# Maturing an Antibody Interface One Round at a Time: A Target Rich in Arginine

The target is an AraC effector-binding domain-containing protein; the sequence below may be one domain of it. The binder is an antibody variable fragment with a heavy and a light chain.

Target sequence: MVDGPRIVSKPASHYVGIRVVTPFRGMFAVRDKLMNELYAWLDRRSVPDIGPTFFRLHVIDMDGPMDVEVGVVTQEALEGDDRVRAGVLPAGRYAGLTYVNHARRANRTLLEWVRDNGITFDRWDGAAGDHFACRYEAYLTDPRSERMKTKWRVELNILLADDSA

Starting binder, heavy and light chains: VH: EVKLVESGGGLVQPGGSLSLSCAASGFDFSGYYMTWVRQPPGKALEWLALIDDPDNGETTEYSASVKGRFTISRDNSQSILYLQMNALRAEDSATYYCTRSQSEDYDFDYWGQGTTLTVSS VL: DIQMTQSPASLSVSVGETVTITCRATKNVDFYLAWYQQKQGRSPQLLVYAAKYLNDGVPSRFSGSGSGTQFSLRINSLQSEDFGNYYCQHYDYAPYTFGGGTKLEIK

The two are predicted to dock like this:
Amino acid sequence: MVDGPRIVSKPASHYVGIRVVTPFRGMFAVRDKLMNELYAWLDRRSVPDIGPTFFRLHVIDMDGPMDVEVGVVTQEALEGDDRVRAGVLPAGRYAGLTYVNHARRANRTLLEWVRDNGITFDRWDGAAGDHFACRYEAYLTDPRSERMKTKWRVELNILLADDSA
Amino acid sequence: EVKLVESGGGLVQPGGSLSLSCAASGFDFSGYYMTWVRQPPGKALEWLALIDDPDNGETTEYSASVKGRFTISRDNSQSILYLQMNALRAEDSATYYCTRSQSEDYDFDYWGQGTTLTVSS
Amino acid sequence: DIQMTQSPASLSVSVGETVTITCRATKNVDFYLAWYQQKQGRSPQLLVYAAKYLNDGVPSRFSGSGSGTQFSLRINSLQSEDFGNYYCQHYDYAPYTFGGGTKLEIK
């Protein structure tokens, strides 16, 4: 099931997360390991009312390493440590869609829709690759409650450029 | 350390059936989707069938050339991949390889040594 | 289904030369393109994944390039151990079809 591409205004969200640099190949296995590490960290601190788990792509470069982060939205800012750090998903307008299964098709659909509608992401080219101000997928189905990834409802979100021409 | 060992190949008559297996070791089999690829003598590689890992629902896909005749399956407790082949034809004569891909990556990073099927009257 | 067209079908070249093999997809496959090497009598081995990344242990004289529908594999300073067959394959969505192959013969 896919809720089609749309633009949604979102408020800022506080989170705690683990950010790593890893090759594109195998990054989803890294995501899964980081989820388990983050959940153990949250459990040790008895953090209540945690929001969706998400996977954030800070830098995408097929020539170099990916800069990625696994996080959990929190109700308020929390103090992290050397490994698990506080962060913010910025407020703004996001292009997004919601899908179940078939992640590659869903991602391609969103990117083609954005292109076809002349929509511009808040992104830039840098020395480390293609930087995104905020690009993430939120797991609306809690991975701790549902192990079957093909049943996960996943929300794609990519922050748009400010259109103040 | 990673091993994929195909077995079960042989000589069969047209219309016959044969089951191939691929024993996997040295990695977490349940974390990988598995694929059968074949190669007729002196010919190109042909993708045949895949089966996803359990977390992705163990869904299957088949090439048009084998759909309805071949069935891919896996035993995750024993780390064995299977290919049941029915209604065999001369053009099914090939070396059959099993190969793996890490879940959600889908490139084929390790291949078995192959097992050979000959379909001949 | 996505079809992969590979060229040339064969090459005869000398050690030390540079060769380029091309691969064309009938539909956009983004970066989901791999290259395999198969020596005579052996199973295929992954050389390149995601169009340009070398698999572990692959010499730097190999390089992949391209995206979308057009891809290339280049071998600089060809070595005697490089002879054999080369295949491209997309892995965007099933069926994950292979190119027809390129036979590389060393003179």
């Amino acid at each position: 099931m896919v809720d089609g591409p749309r633009i949604v205004s979102k408020p800022a969200s506080h989170y705690v997360g683990i950010r790593v640099v890893t090759p594109f190949r195998g990054m989803f296995a890294v995501r899964d390991k980081l989820m388990n590490e983050l959940y153990a960290w949250l459990d040790r601190r008895s953090v209540p009312d945690i929001g969706p788990t998400f996977f954030r792509l800070h830098v995408i470069d097929m020539d170099g390493p990916m800069d990625v982060e696994v996080g959990v939205v929190t109700q308020e800012a929390l103090e992290g440590d050397d490994r698990v750090r506080a962060g913010v998903l910025p407020a703004g307008r996001y292009a997004g869609l919601t899908y179940v299964n078939h992640a590659r098709r869903a991602n391609r659909t969103l990117l083609e829709w954005v292109r076809d509608n002349g929509i511009t992401f808040d992104r830039w080219d840098g020395a480390a690759g293609d930087h995104f101000a905020c690009r993430y997928e939120a797991y609306l189905t809690d991975p701790r409650s549902e192990r079957m990834k093909t049943k996960w409802r996943v929300e794609l979100n990519i922050l748009l450029a400010d259109d103040s021409a | 350390e990673v091993k994929l060992v195909e077995s079960g190949g042989g000589l069969v008559q047209p219309g016959g059936s044969l089951s191939l297996s691929c024993a996997a070791s040295g990695f977490d089999f349940s974390g990988y989707y598995m694929t059968w690829v074949r190669q007729p003598p002196g010919k190109a590689l042909e993708w045949l069938a895949l089966i996803d890992d359990p977390d992705n629902g163990e869904t299957t896909e088949y090439s048009a050339s084998v759909k309805g005749r071949f069935t891919i399956s896996r035993d995750n407790s024993q780390s064995i991949l299977y290919l049941q082949m029915n209604a065999l034809r001369a053009e099914d004569s090939a070396t059959y390889y099993c190969t793996r891909s890490q879940s959600e990556d889908y490139d084929f990073d390790y291949w078995g040594q192959g097992t050979t099927l000959t379909v001949s009257s | 289904d996505i079809q992969m067209t590979q060229s040339p079908a064969s090459l005869s070249v000398s050690v030390g030369e540079t060769v380029t093999i091309t691969c064309r997809a009938t539909k956009n496959v983004d970066f989901y393109l791999a290259w395999y090497q198969q020596k005579q009598g052996r199973s295929p081995q992954l050389l390149v994944y995601a169009a340009k990344y070398l698999n572990d242990g692959v010499p730097s004289r190999f390089s992949g390039s391209g995206s979308g529908t057009q891809f290339s594999l280049r071998i600089n300073s060809l070595q005697s151990e490089d002879f054999g067959n080369y295949y491209c394959q997309h892995y965007d969505y099933a069926p994950y079809t292979f190119g027809g192959g390129t036979k590389l013969e060393i003179k």

Residues are numbered sequentially along each chain, not by an antibody scheme. Structures and outcomes alike are computed: each shift in binding reflects how a structure prediction model judged that variant's interface, and nothing here was measured.

The site on the target combines positive charge with greasy patches. Arg25, Arg31, Arg104, Arg108, Arg147 and Lys149 supply the charge, while Phe24, Phe28, Met62 and Met148 offer hydrophobic surface. In the starting model, heavy-chain CDR3 met this charge with acids: Glu104 paired with Arg31, and both Asp107 and Asp109 paired with Arg25. On the light chain, Asp30 and Asp92 formed salt bridges with Arg108. Around them, light Phe31 and Tyr53 covered Met62, Tyr32 and Tyr91 lay against Arg104, and Tyr49 lay against Arg25.

Each round tested a change on the current lead, the best design up to that point.

## 1. Heavy D107Q

Round 1 changed heavy Asp107, in CDR3, to glutamine. Under D107Q, binding to the target was predicted to be much worse, so the starting design remained the current lead.

Asp107 had formed a salt bridge with target Arg25. Glutamine is polar but uncharged, so it could not replace that ionic pairing, which probably contributed to the loss. The model found no reliable placement for the variant, so its new contacts cannot be read.

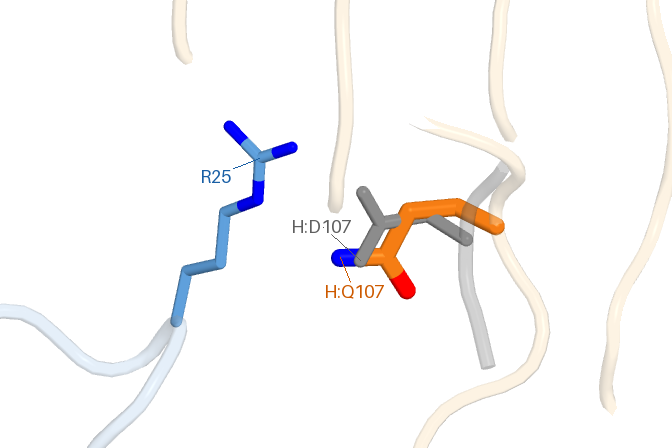
Heavy D107Q laid onto the earlier design's pose, with the old side chain in gray, the new one in orange and target Arg25 in blue. Each close-up shows one of several predicted models, with close polar atoms joined by dashes; the text follows the consensus of the predictions, so the two can differ.

## 2. Heavy D107E + light Y93E

Round 2 paired heavy D107E with light Y93E, in CDR3 of the light chain. With both mutations on board, the binder's engagement with the target was expected to be badly impaired, and the pair was not kept.

Glutamate keeps the negative charge of Asp107 but is longer. Light Tyr93 had only a slight contact with target Arg108. Again the variant had no dependable modelled pose, so the contacts do not explain the result. The extra length at heavy 107 may have been poorly tolerated next to Arg25, but the two mutations were made together and the fault cannot be assigned.

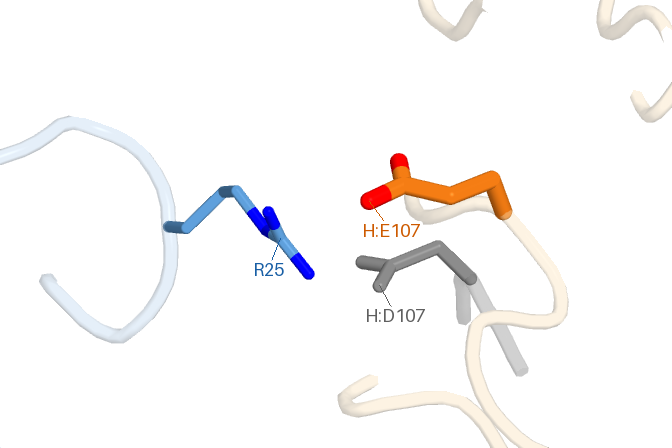
Heavy D107E beside target Arg25.

## 3. Light Y32W

Round 3 replaced light Tyr32, in CDR1, with tryptophan. Y32W, when placed in the current lead, favorably shifted predicted binding to the target, and it was carried forward.

Tyr32 had packed against target Arg104. Trp32 kept that contact and added one with Phe24. The larger aromatic surface probably suited a spot where an arginine and a phenylalanine lie within reach of the same side chain.

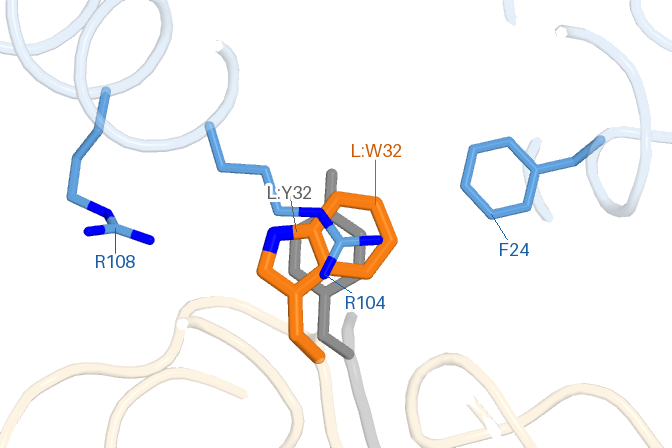
Light Y32W with target residues Phe24, Arg104 and Arg108.

## 4. Light Y53L

Round 4 changed light Tyr53, in CDR2, to leucine. Per the model, Y53L probably enhanced recognition of the target, and by a large margin. It joined Trp32 in the current lead.

Both side chains packed on target Met62 and Asp63. The hydrogen bond from Tyr53 to the backbone of Asp63, seen in the starting model, was already absent from the lead before this change. Leucine is smaller and fully nonpolar, a reasonable match for Met62, but the list of contacts hardly changed and does not account for so large a gain.

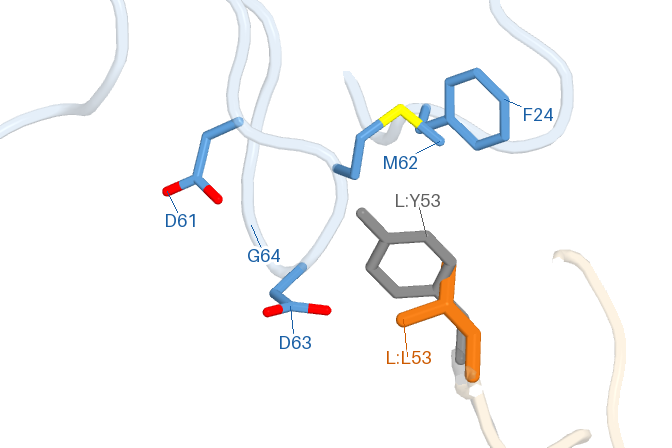
Light Y53L with target residues Phe24, Asp61, Met62, Asp63 and Gly64.

## 5. Heavy G57L

Round 5 put leucine in place of heavy Gly57, in CDR2. Under G57L, binding to the target was predicted to be about unaffected, so the current lead stayed as it was.

Gly57 had made only marginal contact with target Met148, whereas Leu57 packed on both Arg147 and Met148. Other contacts were exchanged around it. Heavy Asn56 gained a hydrogen bond to Lys149, Glu104 packed on Lys149, and Asp105 formed a salt bridge with Arg104. In return, the backbone hydrogen bonds from heavy Asp55 to Lys149 and from heavy Asp105 to Arg104 disappeared. These gains and losses may have roughly cancelled.

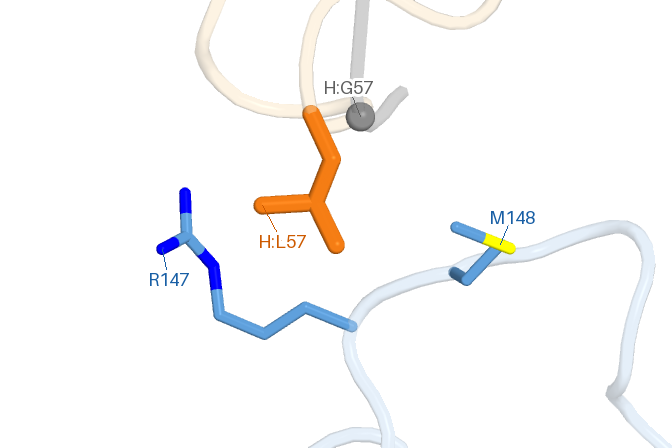
Heavy G57L with target residues Arg147 and Met148, the old binder laid onto the new pose.

## 6. Heavy D107V

Round 6 returned to heavy Asp107, this time with valine. With D107V in place, the binder's engagement with the target was expected to be severely impaired, and the mutation was dropped.

Valine is nonpolar and cannot pair with the charge of target Arg25. As with glutamine, loss of the acid is the likeliest problem. No trustworthy pose emerged, so any replacement contacts remain unknown.

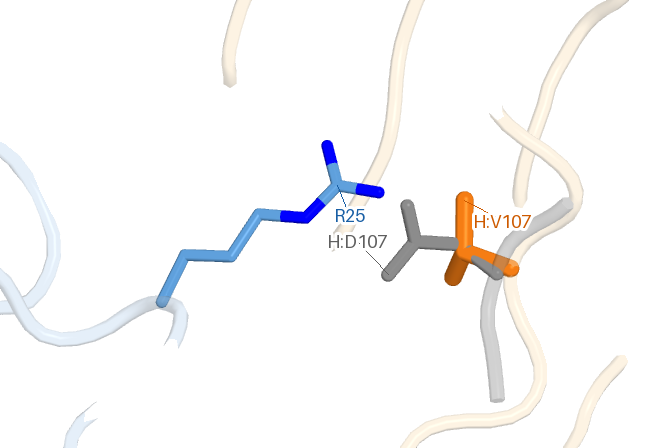
Heavy D107V beside target Arg25.

## 7. Heavy N56R + heavy Y106G

Round 7 combined N56R, in heavy CDR2, with Y106G, in heavy CDR3. N56R + Y106G, when placed in the current lead, favorably shifted predicted binding to the target, and both mutations were carried forward.

Asn56 had packed on target Lys149. Arg56 instead formed a hydrogen bond to Asn101 and packed on Thr150, so the longer side chain may have helped by reaching polar residues. At heavy 106, tyrosine and glycine alike made only a fleeting contact with Arg104. Light Tyr91 lost its packing on Arg104. Because the two mutations were never separated, neither can claim the gain.

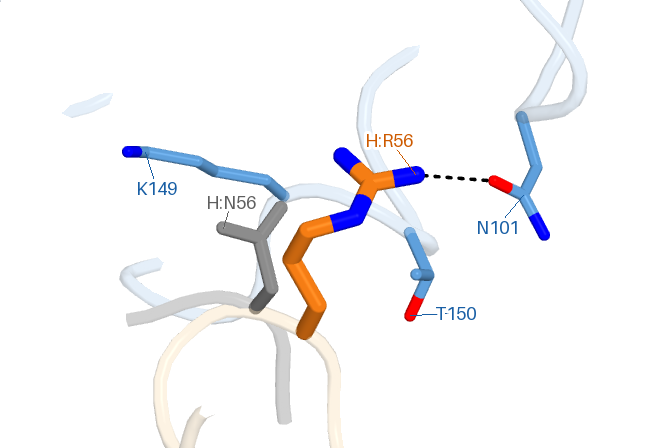
Heavy N56R with target residues Asn101, Lys149 and Thr150.

## 8. Heavy Q102L + light W32Y

Round 8 joined Q102L, in heavy CDR3, to W32Y, which restored the original light-chain tyrosine. Per the model, the pair probably impaired recognition of the target, and the current lead kept Gln102 and Trp32.

Tyr32 still packed on target Arg104 but no longer reached Phe24. Gln102 had lightly touched Gly26 and Ala29; Leu102 touched only Gly26. The lost aromatic contact may have mattered, though this pair alone could not show which mutation did the harm.

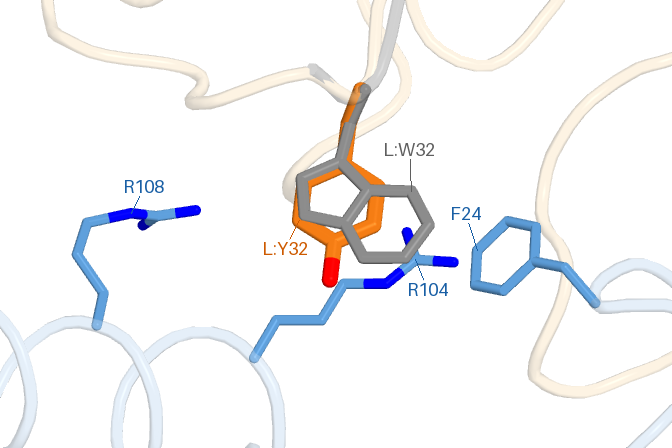
Light W32Y with target residues Phe24, Arg104 and Arg108.

## 9. Heavy D105E + light W32Y

Round 9 paired D105E, in heavy CDR3, with the same light-chain W32Y. Under D105E + W32Y, binding to the target was predicted to be worse, and neither mutation was adopted.

Glu105 kept the side-chain hydrogen bond to the backbone of target Gly26 and the backbone hydrogen bond to Arg104, and it added packing on Arg25. Tyr32 again lost Phe24. The visible loss therefore lay on the light chain, but a hidden cost of the longer acid cannot be excluded.

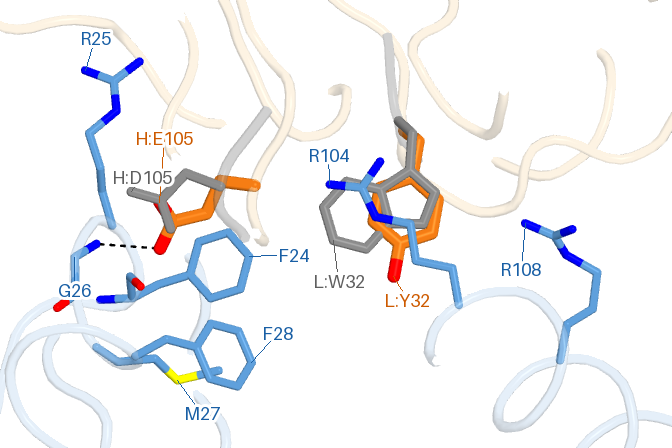
Heavy D105E and light W32Y with target residues Phe24, Arg25, Gly26, Met27, Phe28, Arg104 and Arg108.

## 10. Light D92Y

Round 10 changed light Asp92, in CDR3, to tyrosine. With D92Y, the binder's engagement with the target was expected to be greatly impaired, so Asp92 was retained.

Asp92 had formed a salt bridge with target Arg108. Tyrosine is bulkier and carries no negative charge, so losing that pairing probably hurt. The variant's placement was too uncertain to show what Tyr92 would touch.

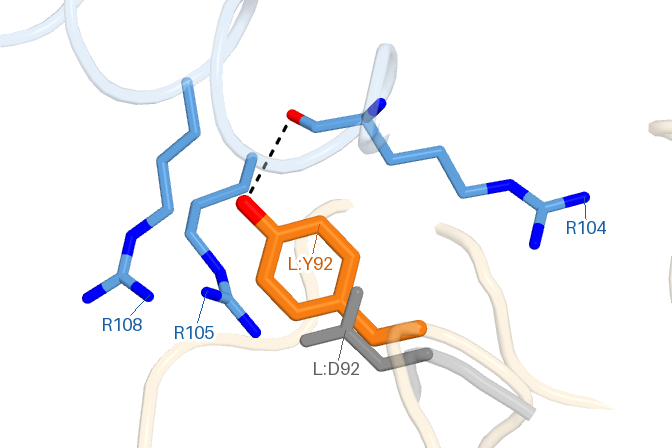
Light D92Y with target residues Arg104, Arg105 and Arg108.

## 11. Light W32Y + light Y93E

Round 11 combined W32Y with Y93E, both on the light chain. W32Y + Y93E, when placed in the current lead, unfavorably shifted predicted binding to the target, and the lead was unchanged.

Tyr93 had made no steady contact with the target, while Glu93 formed a salt bridge with Arg105. Heavy Asp55 also gained a salt bridge with Arg147. Against these, light Lys52 lost its salt bridge with Asp63, and Tyr32 lost Phe24. The new ionic contacts evidently did not make up for the losses in the prediction.

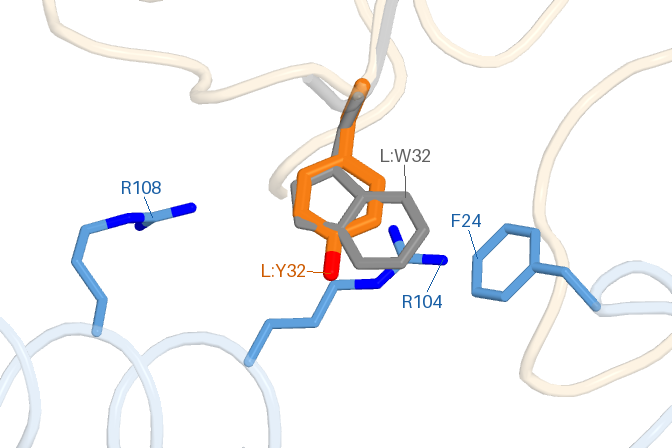
Light W32Y with target residues Phe24, Arg104 and Arg108, from the variant that also carries Y93E.

## 12. Light W32Y

Round 12 tested W32Y by itself. Per the model, it probably impaired recognition of the target, and strongly, so Trp32 stayed.

With no partner mutation, the effect could be assigned to this position. Tyr32 held target Arg104 but gave up Phe24, the reverse of the change in round 3, and the smaller aromatic surface is the likely reason. Heavy Arg56 also came close to Arg31, a pairing of like charges. Why the drop was larger here than in the three pairs containing W32Y is not clear from the contacts.

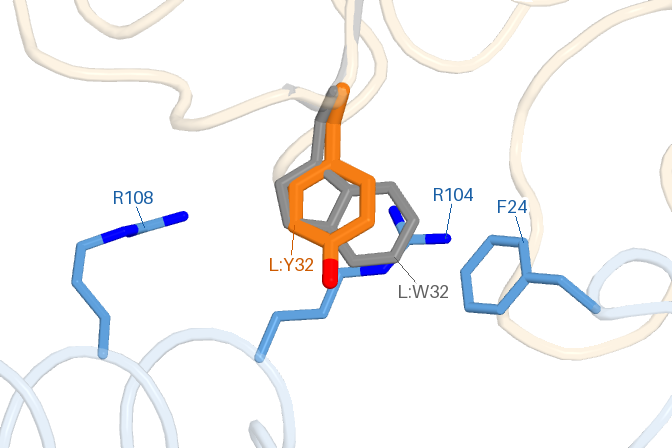
Light W32Y as a single mutation, with target residues Phe24, Arg104 and Arg108.

## 13. Heavy E104K

Round 13 reversed the charge of heavy Glu104, in CDR3, with lysine. Under E104K, binding to the target was predicted to be far worse, and Glu104 was kept.

In the current lead, Glu104 formed salt bridges with target Arg31 and Lys149, despite lying near the acidic Asp32. Lys104 still packed on Phe28 and kept its backbone hydrogen bond to Arg104, but both salt bridges were gone and its positive charge sat close to Arg31. Repulsion in place of attraction probably drove the loss.

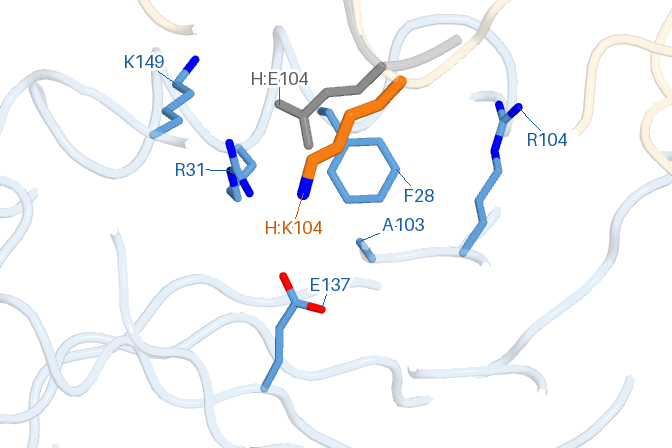
Heavy E104K with target residues Phe28, Arg31, Ala103, Arg104, Glu137 and Lys149.

## 14. Light Y49R

Round 14 changed light Tyr49, a framework residue, to arginine. With Y49R, the binder's engagement with the target was expected to be heavily impaired, and the mutation was set aside.

Tyr49 had packed on target Arg25. Arg49 packed there too, but it brought a second positive charge close to the first, a likely source of repulsion. Elsewhere, light Phe31 lost its contact with Phe24, and heavy Arg56 drew near Arg31.

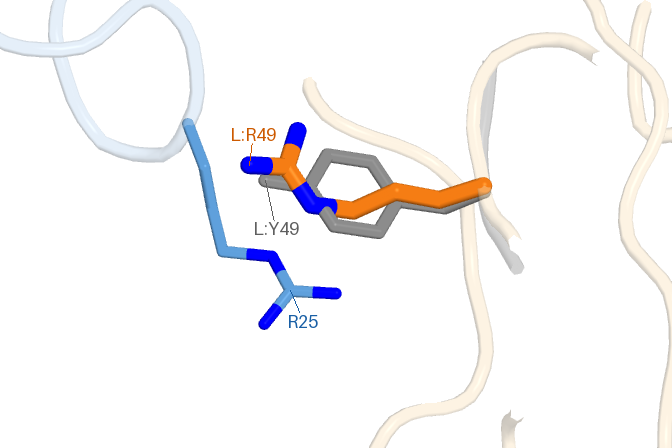
Light Y49R beside target Arg25.

## 15. Heavy R56I + light Y49H

Round 15 paired R56I, in heavy CDR2, with Y49H, in the light framework. R56I + Y49H, when placed in the current lead, shifted predicted binding to the target unfavorably and by a wide margin, so neither was taken up.

The modelled pose moved. Ile56 gave up Asn101 and Thr150 for packing on Asp32, Lys149 and Trp152, plus a backbone hydrogen bond to Arg147. His49 still packed on Arg25. Light Phe31 lost Phe24, and light Leu53 lost Met62. Losing these hydrophobic contacts may have contributed, but the shift and the pairing prevent a firm assignment.

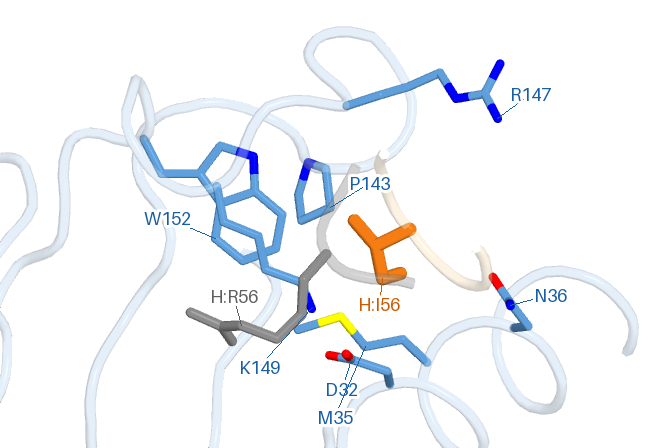
Heavy R56I with target residues Asp32, Met35, Asn36, Pro143, Arg147, Lys149 and Trp152, the old binder laid onto the new pose.

## 16. Light D30N + light F31Y

Round 16 changed two neighbors in light CDR1, D30N and F31Y. Per the model, the pair probably impaired recognition of the target severely, and the current lead stood.

Asp30 had packed on target Arg108 and formed a salt bridge with it; the uncharged Asn30 kept only a faint contact. Phe31 had packed on Phe24 and Met62, while the more polar Tyr31 kept only Met62. Lost charge and lost hydrophobic contact could each have contributed, and their shares are unknown.

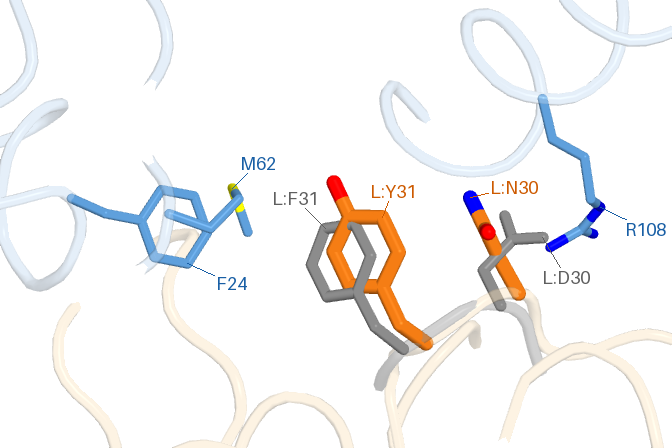
Light D30N and F31Y with target residues Phe24, Met62 and Arg108.

## The final design

The best design overall was the lead from round 7, carrying light Y32W, light Y53L, heavy N56R and heavy Y106G. Its predicted binding was far better than that of the starting design, with a confidently modelled interface.

Final binder, heavy and light chains: VH: EVKLVESGGGLVQPGGSLSLSCAASGFDFSGYYMTWVRQPPGKALEWLALIDDPDRGETTEYSASVKGRFTISRDNSQSILYLQMNALRAEDSATYYCTRSQSEDGDFDYWGQGTTLTVSS VL: DIQMTQSPASLSVSVGETVTITCRATKNVDFWLAWYQQKQGRSPQLLVYAAKLLNDGVPSRFSGSGSGTQFSLRINSLQSEDFGNYYCQHYDYAPYTFGGGTKLEIK

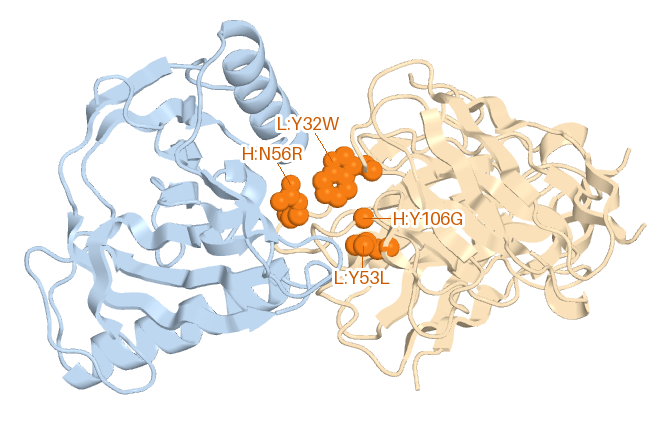
The whole final complex, with the target in pale blue, the binder in pale orange and the side chains that differ from the start as orange spheres.

## What this target wants from a binder

The predictions favored acids facing the target's arginines. Heavy 107 should stay aspartate to meet Arg25: glutamine and valine both failed there, and glutamate failed alongside another mutation. Heavy 104 favored glutamate over lysine, facing Arg31 and Lys149, and light 92 favored aspartate over tyrosine, facing Arg108. Light Asp30 probably belongs to this group, though it was tested only together with Phe31.

Between the charges, the site favored hydrophobic and aromatic side chains. Light 32 called for tryptophan, which reached both Phe24 and Arg104. Light 53 favored leucine over tyrosine against Met62 and Asp63. Light Tyr49 suited Arg25 better than arginine did; histidine remains unresolved because it was tested in a pair.

Heavy 56 looked promising as arginine, near Asn101 and Thr150, but only in company with glycine at 106. Heavy 57 tolerated leucine without benefit.

The main things to avoid were removing an acid that pairs with an arginine, placing a new positive charge beside Arg25 or Arg31, and shrinking the aromatic surface near Phe24. New contacts alone were a poor guide: several variants gained them and were still predicted to bind no better.